# Editing a helical minibinder against a PTS sugar transporter subunit IIA

The surface this binder covers on PTS sugar transporter subunit IIA from Lacrimispora sp. has two main parts. One is a largely hydrophobic loop with exposed backbone groups, together with the polar end of the helix leading into it. The other is a helix that mixes methionines and small side chains with acidic residues. The binder, 68 residues long, lays two helices joined by a loop across this surface.

Target sequence: MLKEMLKNKITVMNQAGGWQEAIRIAAVPLLEEEFIQGEYVNAMINSVQENGPYIVILPQIAIPHARPENGVLKTGLSMLKLSDSVVFPGSIEVRLLIILAAKDSDRHMELISELAEVLMEDDIVNGILAAKVPEEIMELL

Starting binder sequence: MMKELEEKFKKKIEELLQEYFKKLREIKENFGSPEARRAFRELLREYFKRLEEAMRKFREEKKKAEAQ

This is the structural model for those sequences.
């Protein structure tokens, strides 16, 4: 399920110009395929500014998300892996951003649980963080 | 009033995050058993449920304050 959802939605880069830009870059595949509208990207950024880094639920990993009524058109995921971390509010370093867009709360929790359980495996996370191209990440999922 | 609401809310979020990571660390020490995996899924559900409740309360309090 995660592998299919992330097909052609993984970006690998060296660095971003900050955590807000990292969210914008991570969201591009979902914007281009009309999974989300631009207001959802703004909602995710505003949520971190207003609520703090509550979306960093594993070391170096953020799962940005916002309310579905703020521009979610289809349920989807995208991923941005950075070689150099960005710093989120609260001085928290992040190298892996996974944008989560879900149409309803049950689907939202299902995706978060599945993502987080996979990302509890150190070998998988280490492989993702070492990847040089999206295909290497796809093979680990 | 609005600043006080925001500070109280951010403190609540910080407390929930700290509690979450404390429990996460305990689960990760033994991660691999079916029991640990179930505990992790339950921890995630509880964390996001409590987050949603706190955010909902803050939105309602903020809306009330702005209407006055």
């Amino acid at each position: 399920m995660l592998k299919e959802m992330l097909k052609n939605k993984i970006t690998v880069m060296n660095q971003a110009g900050g955590w807000q830009e990292a969210i914008r870059i991570a969201a591009v595949p979902l914007l281009e395929e009309e999974f989300i509208q631009g207001e959802y990207v703004n909602a995710m950024i505003n949520s971190v500014q207003e609520n703090g880094p509550y979306i960093v639920i594993l070391p170096q990993i953020a799962i940005p998300h916002a309310r579905p009524e703020n521009g979610v058109l289809k349920t989807g995921l995208s991923m941005l892996k950075l070689s150099d971390s960005v710093v989120f509010p609260g001085s928290i370093e992040v190298r892996l951003l996974i944008i989560l867009a879900a149409k309803d709360s049950d689907r939202h929790m299902e995706l978060i649980s599945e993502l987080a359980e996979v990302l509890m495996e150190d070998d998988i996370v280490n492989g993702i963080l070492a990847a040089k191209v999206p295909e290497e990440i796809m093979e680990l999922l | 009033m609005m600043k006080e609401l925001e500070e109280k809310f951010k403190k609540k979020i910080e407390e929930l995050l700290q509690e979450y990571f404390k429990k996460l660390r305990e689960i990760k020490e033994n991660f691999g058993s079916p029991e640990a995996r179930r505990a992790f899924r339950e921890l995630l559900r509880e964390y996001f449920k409590r987050l949603e409740e706190a955010m909902r309360k803050f939105r309602e309090e903020k809306k009330k304050a702005e209407a006055q």

All structures and binding effects here are computed, and it would take experiments to confirm them. Each mutant is made from and compared with the working design, meaning the best design up to that point.

## 1. Phe40Arg

Phe40, in the binder's second helix, rests against target Ala116, Glu117 and Met120. In silico, the Phe40Arg mutant's affinity falls far below that of the working design.

The mutant cannot be placed reliably on the target, so there are no new contacts to read. Arginine might seem a good partner for Glu117, but this spot probably needs a hydrophobic group to cover the alanine and methionine. Phe40 stays.

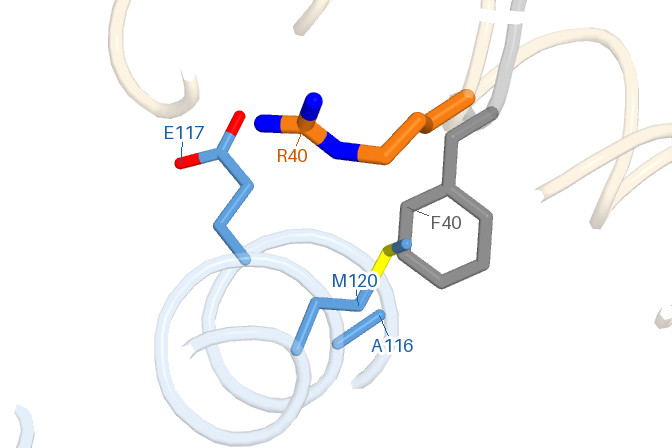
Phe40Arg, with the old side chain in gray, the new one in orange, and target Ala116, Glu117 and Met120 in blue. Here and below, any dashes link polar atoms that lie close in one sampled model; some don't hold up in repeat predictions, and the text doesn't count them.

## 2. Arg41Ala

The next binder residue, Arg41, forms a salt bridge with target Glu117. When it comes to Arg41Ala, predicted binding gets much worse.

Again, no trustworthy bound arrangement emerges. Alanine removes both the positive charge and most of the side chain, and either loss could be responsible. The edit is dropped.

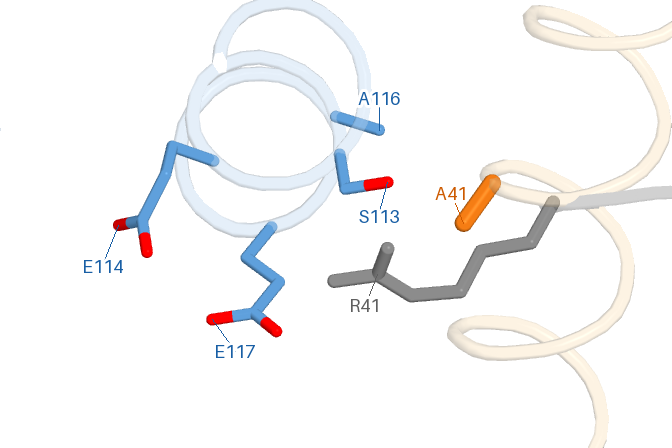
Arg41Ala beside target Ser113, Glu114, Ala116 and Glu117.

## 3. Arg41Tyr

This mutant replaces the same binder arginine, the partner of target Glu117, with a large, neutral aromatic residue. Following Arg41Tyr, the modelled complex is far less stable.

Its geometry is too uncertain to assign contacts. Since neither a small nor a bulky neutral residue can stand in, the position probably depends on arginine's charge and flexible reach. Arg41 is retained.

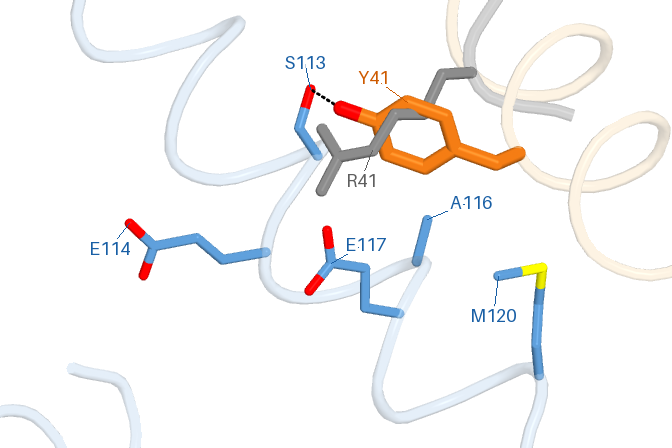
Arg41Tyr with target Ser113, Glu114, Ala116, Glu117 and Met120.

## 4. Leu17Met

Leu17, in the binder's first helix, only grazes Pro53, Tyr54 and Val56 of the target loop. The Leu17Met mutant's computed affinity improves over the working design.

Met17 settles against Pro53 and Tyr54, likely because its longer, unbranched side chain spans a gap that leucine cannot. Elsewhere, binder Phe40, Arg41 and Leu44 gain contact with target Leu58, Ala116 and Ile57, respectively. Binder Leu24 and Lys28 leave target Met120, and Phe40 leaves target Glu117, so a wider adjustment may contribute. Met17 is carried forward.

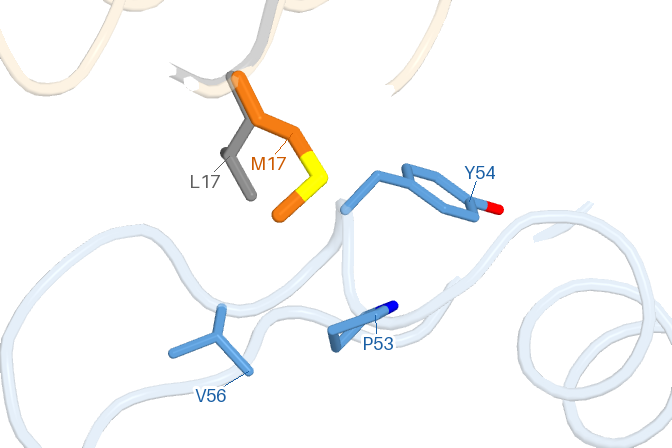
Leu17Met next to target Pro53, Tyr54 and Val56.

## 5. Phe9His

Phe9, early in the binder's first helix, leans on target Asn51. With Phe9His, binding to the target is predicted to get better.

His9 hydrogen-bonds to Asn51, and a polar ring plausibly suits that amide better than a phenyl ring does. Binder Phe48 also gains contact with target Ile63, while binder Phe58 and Lys62 engage target Glu50, the lysine through a salt bridge. Binder Tyr47 loses its contact with target Ile57. His9 joins Met17 in the working design.

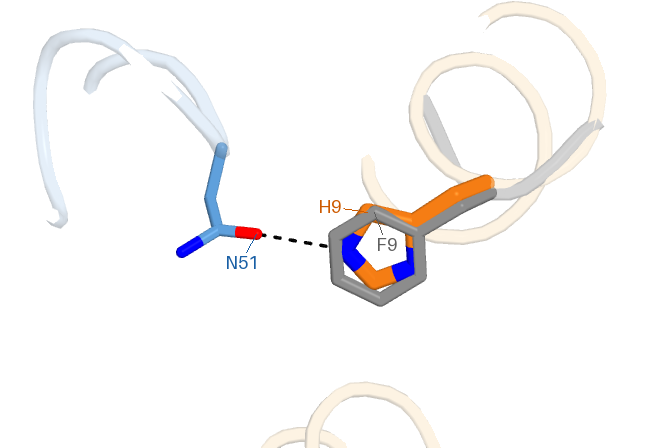
Phe9His alongside target Asn51.

## 6. Arg45Val

Arg45, in the binder's second helix, lies against target Met109 and hydrogen-bonds to its backbone and to target Ser113. After Arg45Val, the modelled complex is about equally stable.

Val45 touches Ser113 without those hydrogen bonds, and binder Tyr47 regains target Ile57. The new packing may compensate, or the bonds may be worth little when water can replace them. The working design keeps Arg45.

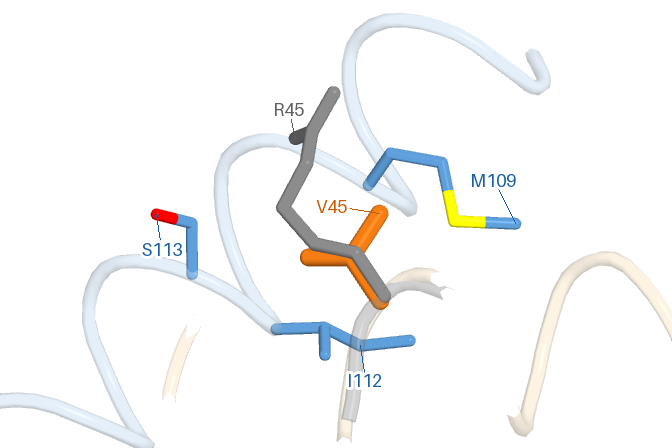
Arg45Val near target Met109, Ile112 and Ser113.

## 7. Lys62Tyr

Lys62, toward the end of the binder's second helix, makes a salt bridge with target Glu50. In silico, the Lys62Tyr mutant's affinity is on par with the working design.

Tyr62 finds no lasting partner on the target. The bridge therefore seems to add little, as is common for ion pairs exposed to water, and it is unlikely to explain the gain from Phe9His. The edit is not adopted.

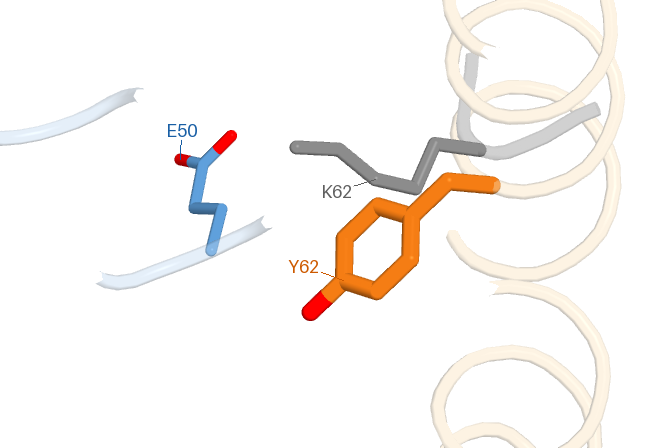
Lys62Tyr and target Glu50.

## 8. Ile13His

Ile13 sits between His9 and Met17 on the binder's first helix and brushes target Asn51 and Tyr54. As for Ile13His, predicted binding gets worse.

His13 makes firmer contact with Asn51. Binder Phe21 gains target Leu58, and binder Leu24 and Lys28 return to target Met120. On the second helix, however, binder Leu44 loses target Ile57 and binder Arg45 lets go of target Met109. Fitting the ring may shift how the helices sit, though the contacts single out no cause. Ile13 stays.

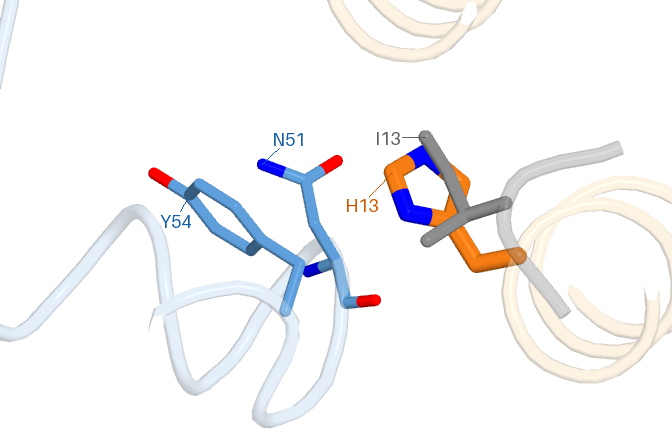
Ile13His beside target Asn51 and Tyr54.

## 9. Ile13Asn

Here the same binder isoleucine, in marginal contact with target Asn51 and Tyr54, becomes a small amide. Following Ile13Asn, the complex is predicted to be about as stable as before.

Asn13 hydrogen-bonds to the backbone of Asn51. Binder Lys10 and Phe21 gain target Glu50 and Val56, respectively, binder Met17 trades target Tyr54 for Ile92, and binder Leu44 loses target Ile57 and Ile112. These changes may cancel. Since a polar residue is tolerated, histidine's problem is more likely its size or shape. The working design is unchanged.

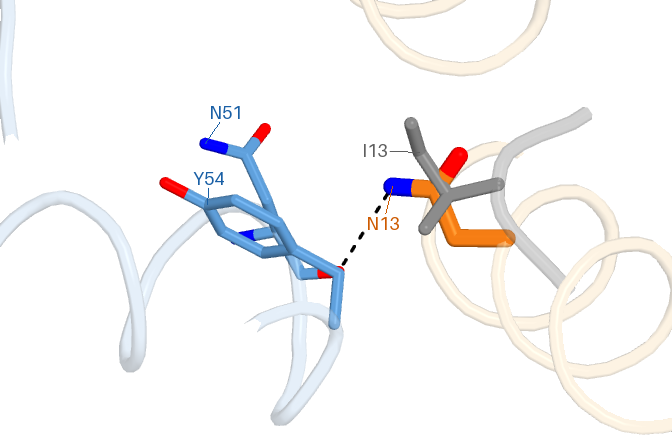
Ile13Asn with target Asn51 and Tyr54.

## 10. Arg45Asn

Binder Arg45, which hydrogen-bonds to target Ser113 and the Met109 backbone, now becomes short, polar and neutral. The Arg45Asn mutant's computed affinity roughly matches the working design.

Asn45 only skims target Met109, Ile112 and Ser113, with nothing gained elsewhere. Together with the valine result, this suggests that Arg45's hydrogen bonds bring little net benefit. The edit is not carried forward.

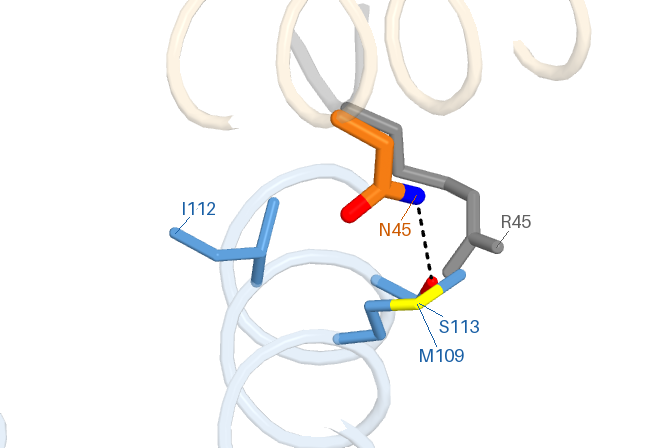
Arg45Asn alongside target Met109, Ile112 and Ser113.

## 11. Gly32Trp

Gly32, in the loop between the binder's helices, has no consistent contact with the target. When it comes to Gly32Trp, predicted binding stays about where it was.

Trp32 lies against target Met120 and hydrogen-bonds to its backbone, but binder Phe31 loses its own contact with that methionine. One aromatic residue apparently just takes over from another. Gly32 remains.

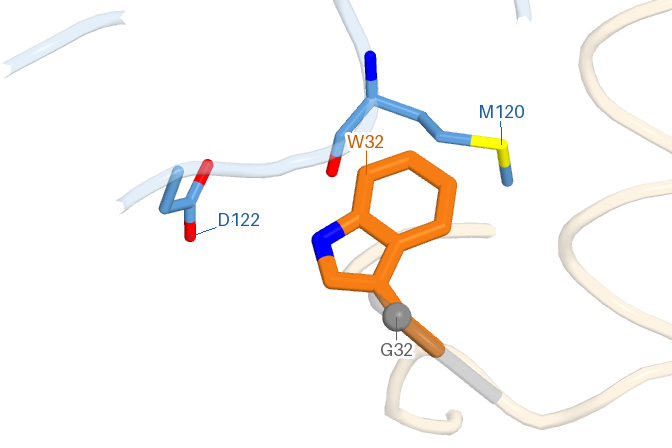
Gly32Trp near target Met120 and Asp122.

## 12. Arg37Val

Arg37, early in the binder's second helix, forms salt bridges with target Glu117 and Glu121 and touches target Met120. After Arg37Val, the modelled complex is about equally stable.

Val37 makes nonpolar contact with Glu117 and Met120. Binder Lys28 replaces binder Phe31 on Met120, and binder Arg45 loses its bond to the target Met109 backbone. The charge at position 37 seems dispensable, perhaps because binder Arg41 still pairs with Glu117. With no gain, Arg37 stays.

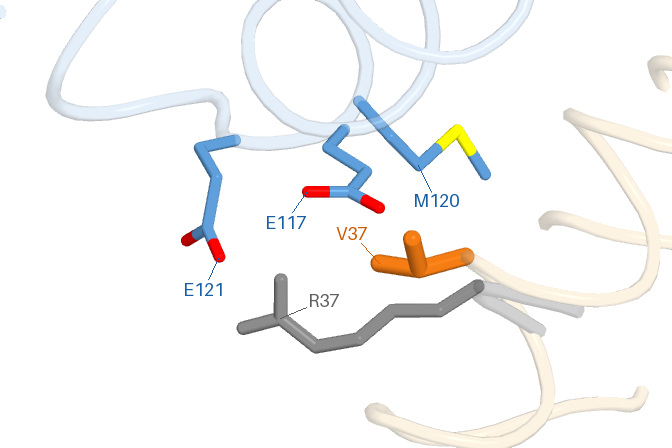
Arg37Val with target Glu117, Met120 and Glu121.

## 13. Ala36Met

Ala36, also in the binder's second helix, is just within reach of target Met120. In silico, the Ala36Met mutant's affinity is level with the working design.

Met36 holds no regular contact, so its extra length probably points away from the target. Binder His9 adds packing with target Asn51, as do binder Leu24 and Lys28 with Met120. Meanwhile, binder Leu44 loses target Ile57 and Ile112, and binder Arg45 loses its backbone bond to target Met109. The edit is set aside.

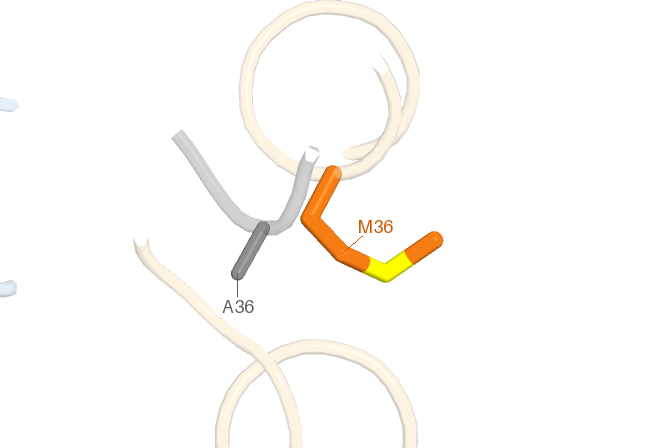
Ala36Met, with no target residue near enough to be drawn.

## 14. Met55Val

Met55, in the binder's second helix, nestles against target Asn51 and Tyr54. With Met55Val, binding is predicted to get worse.

Val55 retains only a glancing contact with Asn51 and none with Tyr54. Valine is probably too short to cover the tyrosine, and its beta branching is also less favorable in a helix. Met55 is kept.

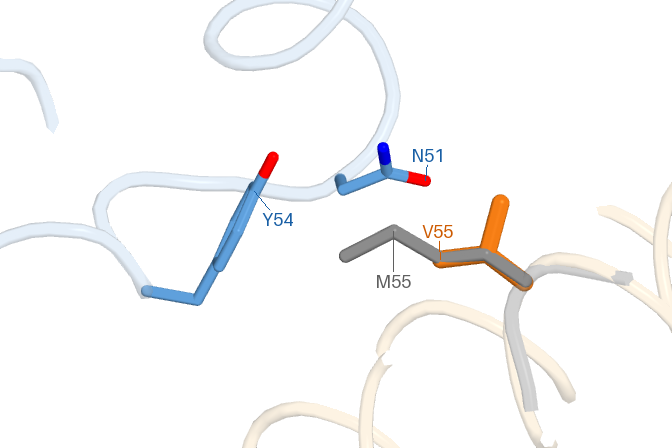
Met55Val next to target Asn51 and Tyr54.

## 15. Leu44Ile

Leu44, in the binder's second helix, touches Ile57 on the target loop and Ile112 and Ala116 on the target helix. Following Leu44Ile, the complex's computed stability is essentially unchanged.

Ile44 keeps only Ala116. Binder Arg41 loses target Ser113, and binder Arg45 loses its hydrogen bonds. In exchange, binder Phe21 reaches target Leu58, and binder Leu24 and Lys28 reach target Met120, which may offset the losses. Leu44 stays.

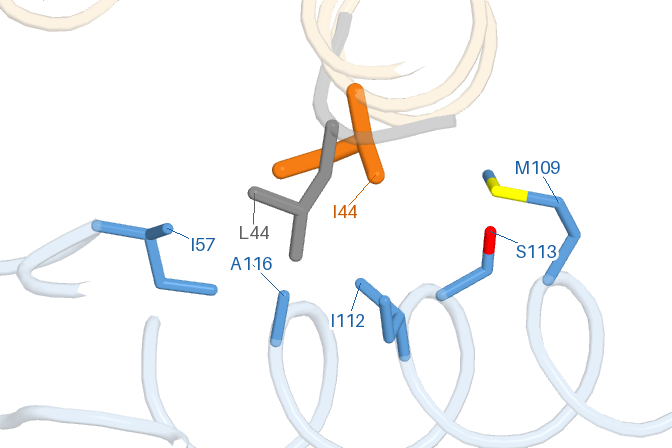
Leu44Ile among target Ile57, Met109, Ile112, Ser113 and Ala116.

## 16. Phe31His

Phe31, in the binder's loop, rests on target Met120. The Phe31His mutant's predicted affinity is comparable to that of the working design.

His31 hardly reaches the methionine. The loop contact appears minor, possibly because binder Arg37 and Phe40 also cover Met120. The edit is not taken up.

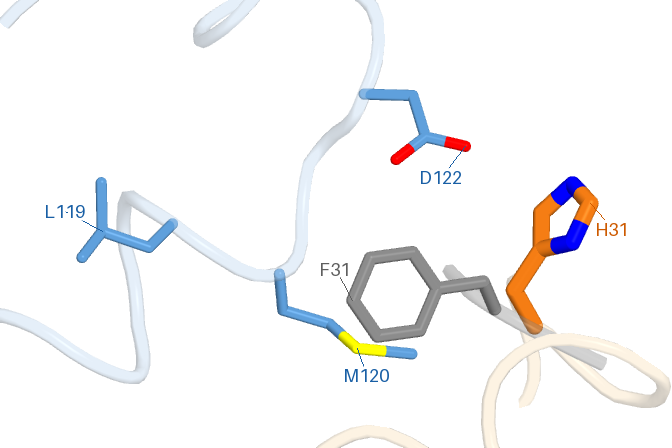
Phe31His beside target Leu119, Met120 and Asp122.

## 17. Phe21Leu

Phe21, in the binder's first helix, contacts target Ile57. As for Phe21Leu, modelled binding stays much the same.

Leu21 has no persistent contact with the target. Binder Tyr20, Leu44 and Phe48 also meet Ile57, which may make this ring redundant. The working design keeps Phe21.

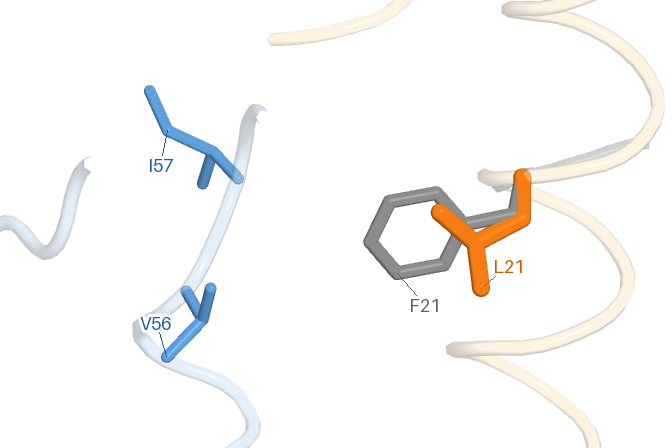
Phe21Leu near target Val56 and Ile57.

## 18. Glu52Asp

Glu52, in the binder's second helix, lightly brushes target His108 and Met109. After Glu52Asp, the complex is predicted to be about equally stable.

Asp52 keeps the negative charge but no longer reliably reaches the target. There is probably little interaction here to lose, and Glu52 stays.

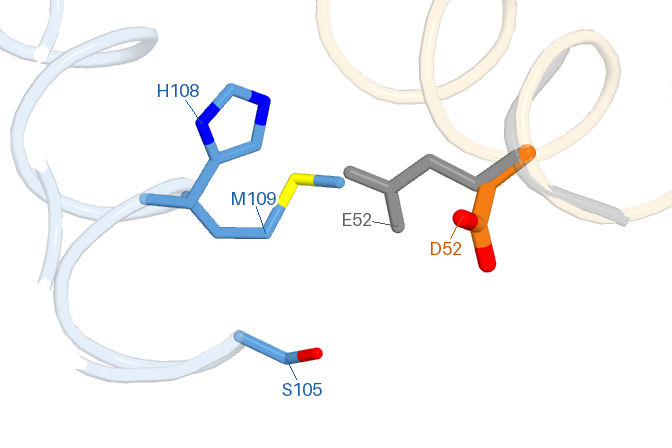
Glu52Asp with target Ser105, His108 and Met109.

## The final design and what the target wants

The best design carries Phe9His and Leu17Met, and it is predicted to bind far better than the starting binder, with a confidently modelled interface.

Final binder sequence: MMKELEEKHKKKIEELMQEYFKKLREIKENFGSPEARRAFRELLREYFKRLEEAMRKFREEKKKAEAQ

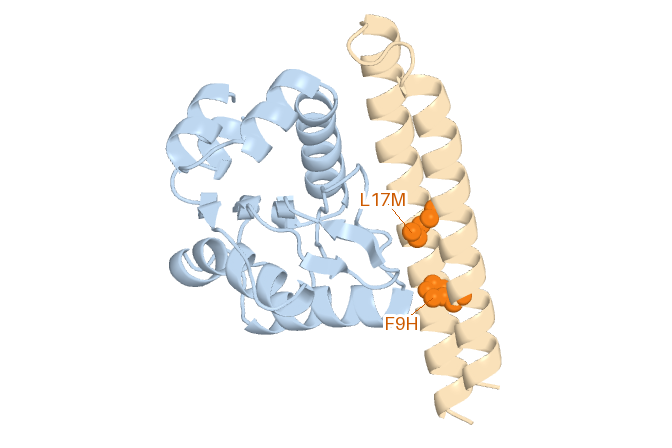
The final complex, with the target in pale blue, the binder in pale orange, and the side chains changed by Phe9His and Leu17Met as orange spheres.

Against the target helix, the predictions favor a large hydrophobic residue at binder position 40, covering target Ala116, Leu119 and Met120, and an arginine at position 41 paired with target Glu117. Putting arginine at the first, or replacing it with alanine or tyrosine at the second, causes the largest predicted losses.

Around target Asn51, Pro53 and Tyr54, they favor long, flexible methionines at binder positions 17 and 55 and a hydrogen-bonding histidine at position 9. Valine at 55 and histidine at 13 are the substitutions to avoid there. Binder Tyr20 and Tyr47 bond to the target loop's backbone, and binder Phe48 sits among target Ile57, Ile63, His65 and Ile112, but no mutant tests how much these contribute.

Binder positions 21, 31, 32, 36, 37, 44, 45, 52 and 62 each tolerate the single edits tried, even where a salt bridge or hydrogen bond disappears. Overall, the predictions favor a binder that preserves Phe40 and Arg41, reaches target Tyr54 with hydrophobic side chains from both helices, and offers target Asn51 a polar partner at position 9.